Side-chain swaps in a minibinder against a Paraburkholderia youngii dehydrogenase

The target was an NAD(P)-dependent enzyme of the short-subunit alcohol dehydrogenase family from Paraburkholderia youngii, and the sequence used may represent only one domain. The site comprised an exposed strand, its adjoining loops and the largely hydrophobic helix faces on either side. All structures and binding effects described here were inferred by computation, not observed.

Target sequence: MSNQDQNVVLIAGAGIGIGRATAKAFGALNYRVIVTAVLQAEGEAVTAEIRLAGGQAEFYTLNVRDTAACDVIGATVEKKYGAIDSVIANAGIAHKVPLDELTDEKWDLTMDIDLKGVFRIIRAALPGMKQKKSGSIVAVSSIMGIAYGWDEHAHYSAAKAGVVGLVRGGLAIQSH

Starting minibinder, 69 residues: MRETLRVLLRVLHRQGIPYQELPVIHFDEDEEEAQLFIVRFDGDRAVLYRVDPETEEETVVERYRVDAN

The two are predicted to dock like this:
Amino acid sequence: MSNQDQNVVLIAGAGIGIGRATAKAFGALNYRVIVTAVLQAEGEAVTAEIRLAGGQAEFYTLNVRDTAACDVIGATVEKKYGAIDSVIANAGIAHKVPLDELTDEKWDLTMDIDLKGVFRIIRAALPGMKQKKSGSIVAVSSIMGIAYGWDEHAHYSAAKAGVVGLVRGGLAIQSH
Amino acid sequence: MRETLRVLLRVLHRQGIPYQELPVIHFDEDEEEAQLFIVRFDGDRAVLYRVDPETEEETVVERYRVDAN
Repeated sequence: MSNQDQNVVLIAGAGIGIGRATAKAFGALNYRVIVTAVLQAEGEAVTAEIRLAGGQAEFYTLNVRDTAACDVIGATVEKKYGAIDSVIANAGIAHKVPLDELTDEKWDLTMDIDLKGVFRIIRAALPGMKQKKSGSIVAVSSIMGIAYGWDEHAHYSAAKAGVVGLVRGGLAIQSH
Repeated sequence: MRETLRVLLRVLHRQGIPYQELPVIHFDEDEEEAQLFIVRFDGDRAVLYRVDPETEEETVVERYRVDAN
């Protein structure tokens, strides 16, 4: 692969946990890693780790609740490198909230990040991937709540099921 | 797609986090429309399914061993 043909991966929620580990793994395979995270210090640290290991990475602060920021980062990356080859939609929260304390605000927050945030990331990458006829988007989810009725995580469980439905339904309604 | 999934599956395995499924949207030059796949876990294995967007039928495409090696 030339520099223009280098694989590009974008990771939402790349600053810690699964996202951080995934970003470092792609860096070790010489992908250009687009590290995105809501907390600048965490994202810069991951980016630095990848570069120190000999990889190529760049950081963008991104809150997946911010529609304009999601659209801008997609356009920015595509302008620099062309269509993104792999997108890992990993941003999410899993707050423990008893059902009788689950306010609309707490519900809306989880839906906005864990479901709509995934949608925003998909939407940012779809046009380039469709035009190139190449690329993959993977939405990361945990089964802890679904398999055993994860107590006090009703909103997380709903968002997670919604991500699966979004992916299934979103492709069915696409026109050519 | 396969490299992306292998990387992610290895990371998830090392983190010890249980998973039910990973939905995947995939674009391939030999196809006019995006393809839907889903990865499901079965013990120490993961199975990649292609999902028919109209009928929701799932067809096995590949099986992976998800272990320390």

The binder's first strand was modelled alongside the target's strand around I137 and A139, with its first helix lying across the target's I18, A21 and F26. This design served as the current lead until a candidate improved on it. Every swap below is in the binder.

With M1Y, L12I, Y19W and L36F in place, predicted binding was weaker than for the current lead. W19 settled against the target's I18 and V140 to S142, but I12 lost the target's I18, and Y1 only grazed its S136. F36 kept the target's V167 and reached G170 while giving up R168 and L171. The added aromatic contact apparently did not repay these losses.

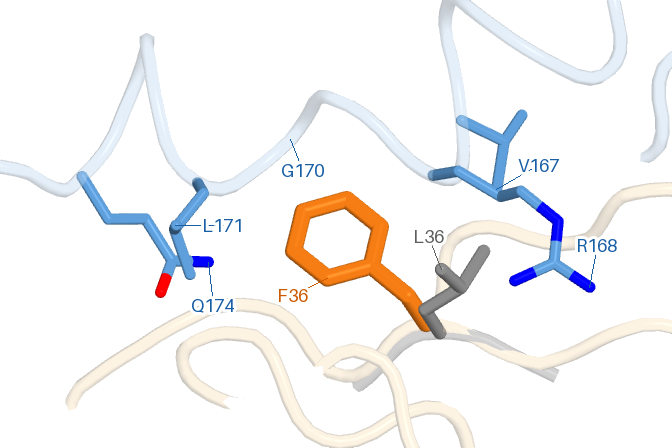
L36F near the target's V167, R168 and L171, with the old side chain gray, the new one orange and target residues blue. These views use one predicted model apiece and draw its polar contacts as dashes; the discussion ignores those that don't recur across predictions.

M1L, L22N, H26F and E29F rendered the binder far less potent in the prediction, and no reliable complex emerged. H26 had hydrogen-bonded to the target's S136 and the backbone of G135, which a phenylalanine side chain cannot do. That was a plausible cause, though not separable from the other swaps.

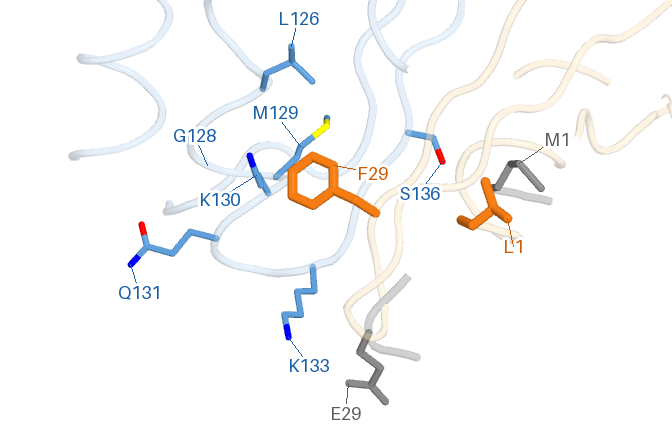
E29F and M1L laid onto the earlier pose, with the target's K130, K133 and S136.

Under V7E and E29R, modelled interaction with the target was disfavoured. E7 extended valine's contact with the target's F26 to A25 and L29, and R29 kept the backbone hydrogen bond to the target's K133 while also leaning against it. A carboxylate on a greasy patch and an arginine beside a lysine could each have cost more than the extra contact returned.

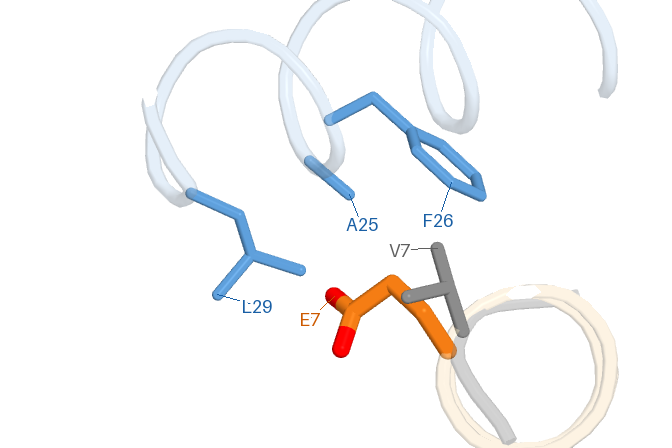
V7E beside the target's A25, F26 and L29.

The predicted grip of the candidate carrying Y19W, E21K, L22W and E33D loosened sharply, leaving no dependable pose. E21 had bonded to the target's S141 and rested on V164, whereas the other positions had touched lightly at most. Reversing that charge between two new tryptophans may have disturbed the strand pairing.

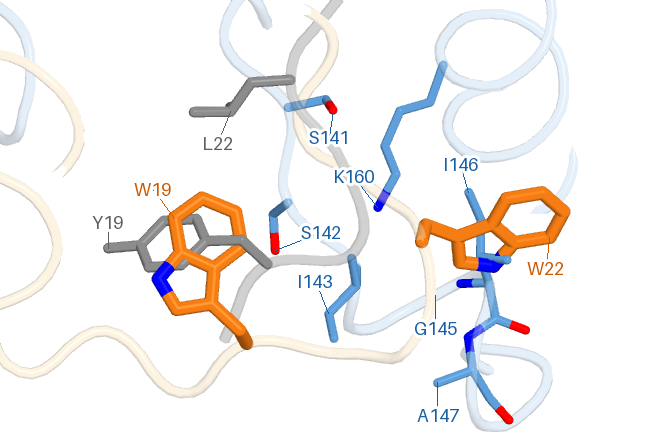
L22W and Y19W laid onto the earlier pose, near the target's S141, S142 and I143.

For P18G with Y19E, the computed result was a gain in binding over the current lead. The old residues had only brushed the target around I143. Afterwards E19 lay against the target's Y148, which G18 skimmed. Glycine may have let the approach to the strand relax, but so small a contact change explained little. Both swaps were carried forward.

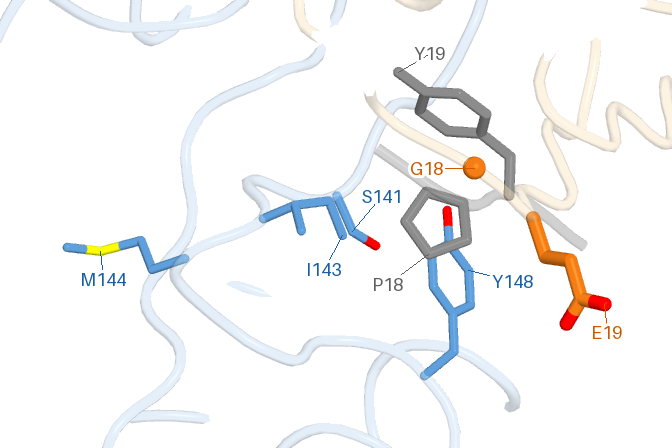
Y19E and P18G near the target's I143, M144 and Y148.

With E29P and E56G, binding was predicted to be weaker than for the new lead. Position 56 remained at the fringe of the target's R168, but position 29 lost its backbone hydrogen bond to the target's K133. Proline has no amide hydrogen and restricts the backbone, so it probably suited this end of the pairing poorly.

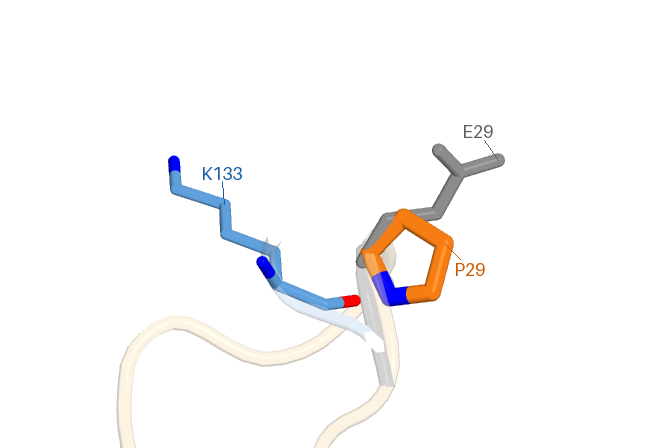
E29P next to the target's K133.

L22V, V24T, F27L and A34P lowered the binder's computed potency. V22 and T24 still met the target's V140 and V138, L27 kept phenylalanine's partners around the target's L126 and M129, and P34 gained its K130. No lost partner accounted for the decline, although smaller or more polar side chains may have covered the same surface less well.

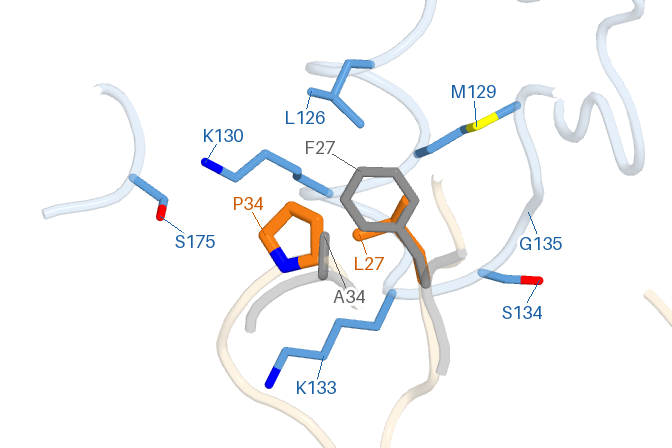
F27L and A34P with the target's L126, M129 and K130.

Predicted interaction was disfavoured under I17Y and E58Y. Y17 retained the target's I18 and added I143, but Y58 hardly reached the target's R168, with which glutamate had formed a salt bridge. Losing that charge pair was the likelier cost.

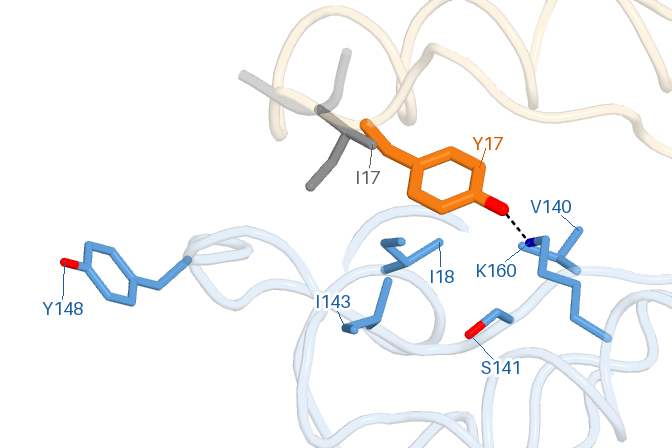
I17Y near the target's I18 and I143.

With Q15D, I17T, L22F and E29A, the modelled grip loosened greatly and the binder shifted. T17 traded hydrophobic contact with the target's I18 for a hydrogen bond to its G145 backbone. F22 added the target's V138 to V140, while the binder's L5 and L8 lost those respective valines, suggesting that the ring crowded the helix away. D15 stayed marginal, and A29 kept its backbone bond.

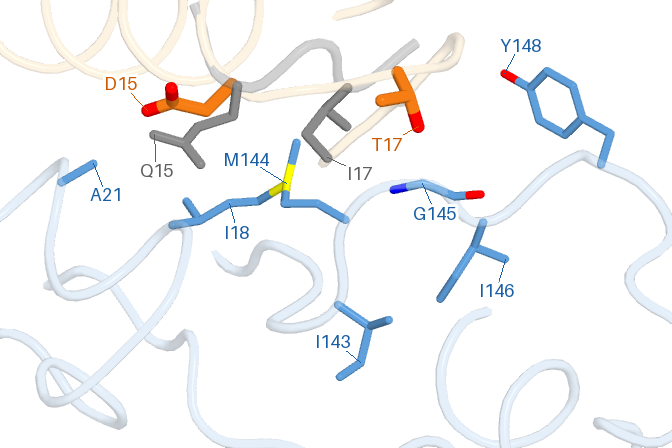
I17T and Q15D near the target's I18, A21 and G145.

For V7Y with F27N, the prediction was a large loss of binding relative to the current lead. F27 had nestled among the target's L126, M129, K130, K133 and S134 and bonded to the G135 backbone. N27 gave up nearly all of this, as might be expected of a small polar group in a hydrophobic recess. Y7 spread from the target's F26 to L29 and Y31, the binder's E3 lost that tyrosine, and the pose moved.

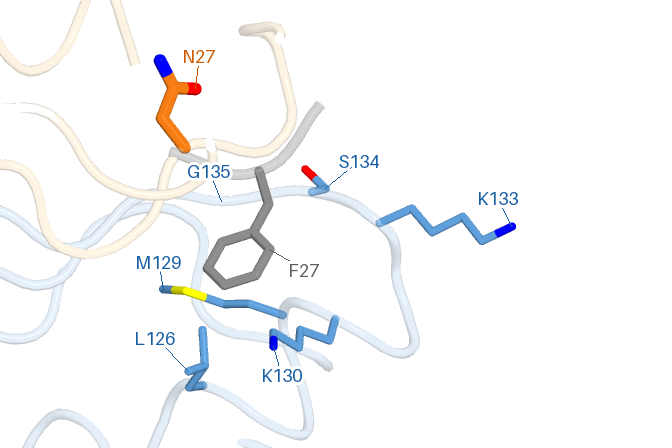
F27N with the target's L126, M129 and G135.

With F27I and A34V in place, computed binding was weaker. I27 preserved phenylalanine's partners, and V34 reached the target's V167 and R168, where alanine had only grazed L171. The binder's helix, however, lost contacts near its start while gaining others further along. The contacts did not single out a cause.

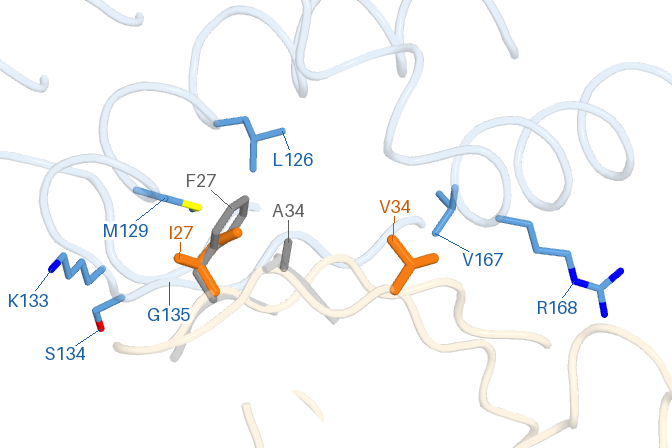
F27I and A34V with the target's M129, V167 and R168.

F27I with Q35K made the binder less potent in the model. I27 again kept the same neighbours, and K35 lost only a faint touch on the target's L171. This repeat suggested that isoleucine filled the recess less well than a flat ring, though it was never tested alone.

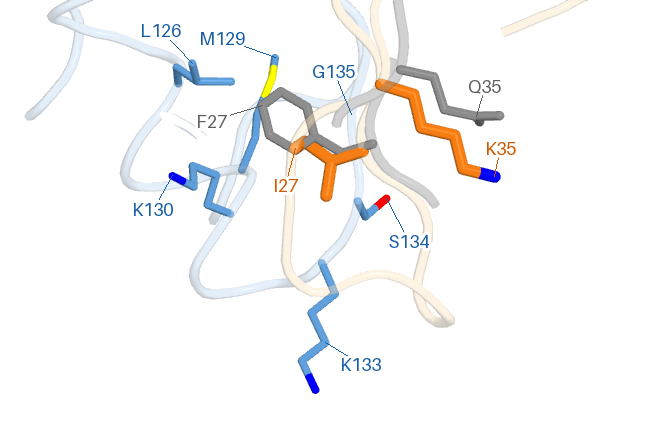
F27I among the target's L126, M129 and K130.

Under P23L and L36G, predicted interaction was essentially unaffected. L23 kept the backbone bond to the target's A139 and contact with V164 and V167, and newly reached S141 and V163. G36 surrendered leucine's hold on the target's V167, R168 and L171. A gain and a loss may have cancelled, and neither swap was carried forward.

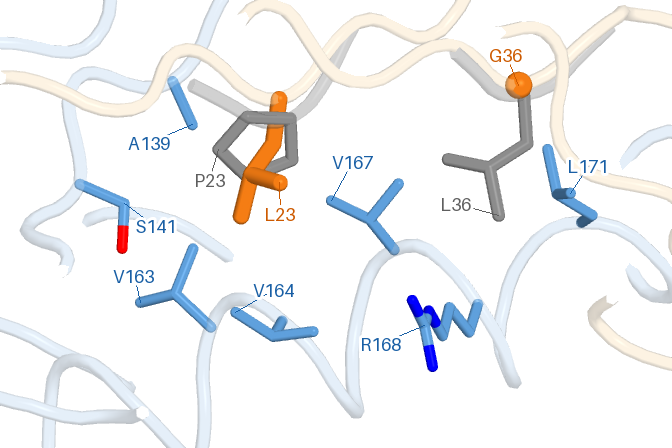
P23L and L36G with the target's V163, V167 and L171.

The computed grip of the H26V and F27L candidate loosened drastically, and no credible pose was found. Valine could not make histidine's hydrogen bonds to the target's G135 and S136. Since F27L had retained a pose in an earlier candidate, suspicion fell again on the removal of H26.

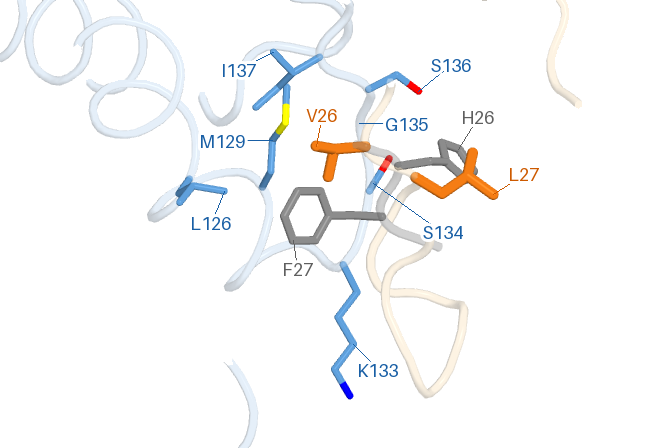
F27L and H26V laid onto the earlier pose, near the target's M129, G135 and S136.

For F27V with E33N, the modelled result was a loss of binding. V27 kept most of phenylalanine's partners but fell short of the target's L126, consistent with a recess that needs a larger side chain. N33 lost only slight contact with the target's Q174 and S175.

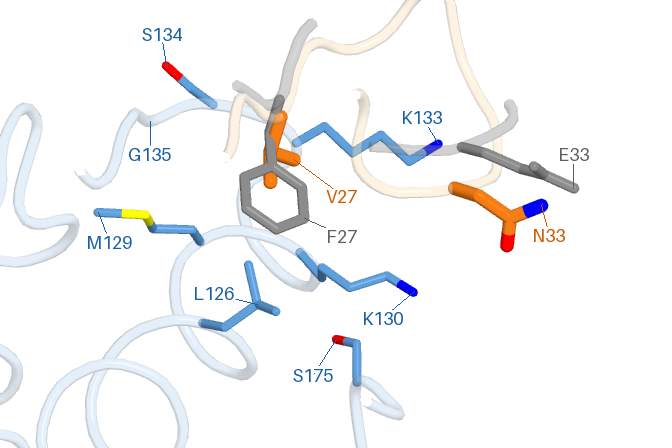
F27V and E33N with the target's L126, M129 and S175.

With L12Y, Q20A, P23L and P53V in place, predicted binding was stronger than for the current lead. Y12 kept the target's I18 and added I143, against which A20 also sat more closely than glutamine had. L23 again extended to the target's V163, this time with the binder's L36 intact, and V53 rested on the target's L171 and A172, where proline had made little contact. Broader hydrophobic coverage probably helped, although no single swap could take the credit. All four were carried forward.

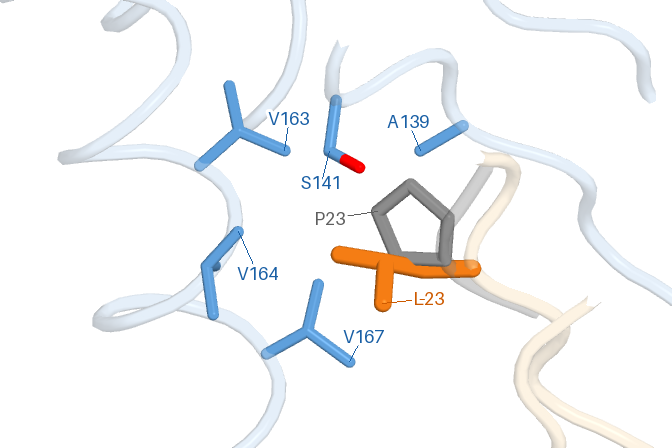
P23L with the target's A139, V163, V164 and V167.

M1I, E19A, L23F and D28N left the binder far less potent than that new lead in the prediction. I1 stayed peripheral, while A19 and N28 gained backbone bonds to the target's G145 and K133. F23, however, lost the target's V163, and the binder's V24 and I25 lost the target's V138 and V167. The ring may have been too bulky for the strand to sit flush.

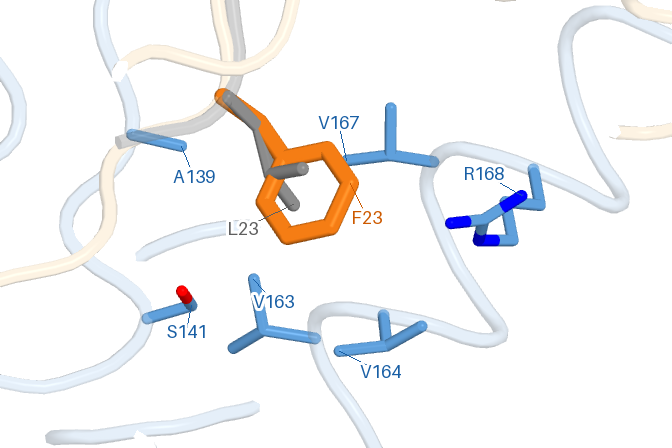
L23F with the target's V163, V164 and V167.

The best design overall combined L12Y, P18G, Y19E, Q20A, P23L and P53V. Its interface was confidently modelled, and its predicted binding was far better than that of the start.

Final sequence: MRETLRVLLRVYHRQGIGEAELLVIHFDEDEEEAQLFIVRFDGDRAVLYRVDVETEEETVVERYRVDAN

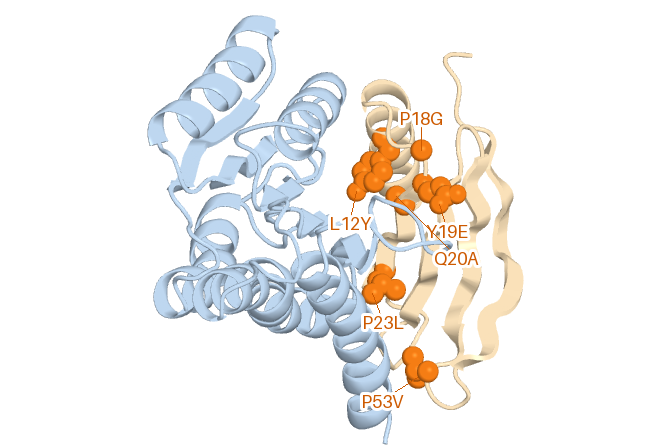
The final complex, with the target pale blue, the binder pale orange and side chains that differ from the start as orange spheres.

For this target, the predictions favoured a binder strand paired through positions 21, 23, 25, 27 and 29 with the target's backbone from K133 to S142. Along it they favoured leucine at 23 against the target's V163, V164 and V167, isoleucine at 25 against its I122 and L171, a hydrogen-bonding histidine at 26, and phenylalanine at 27 beside its L126 and M129. Around the strand, the best model had compact hydrophobic residues at binder positions 7, 8 and 11, with Y12, I17 and A20 covering the target's I18 and I143. The binder's L36 and V53 covered the target's L171, and its E56 and E58 paired with R168.

The predictions argued against replacing the binder's H26, shrinking F27, placing proline at 29, removing the charge at 58, or adding bulky rings at 22 and 23. Because swaps always came in groups, these remained inferences, and extra contacts alone were a poor guide to predicted binding.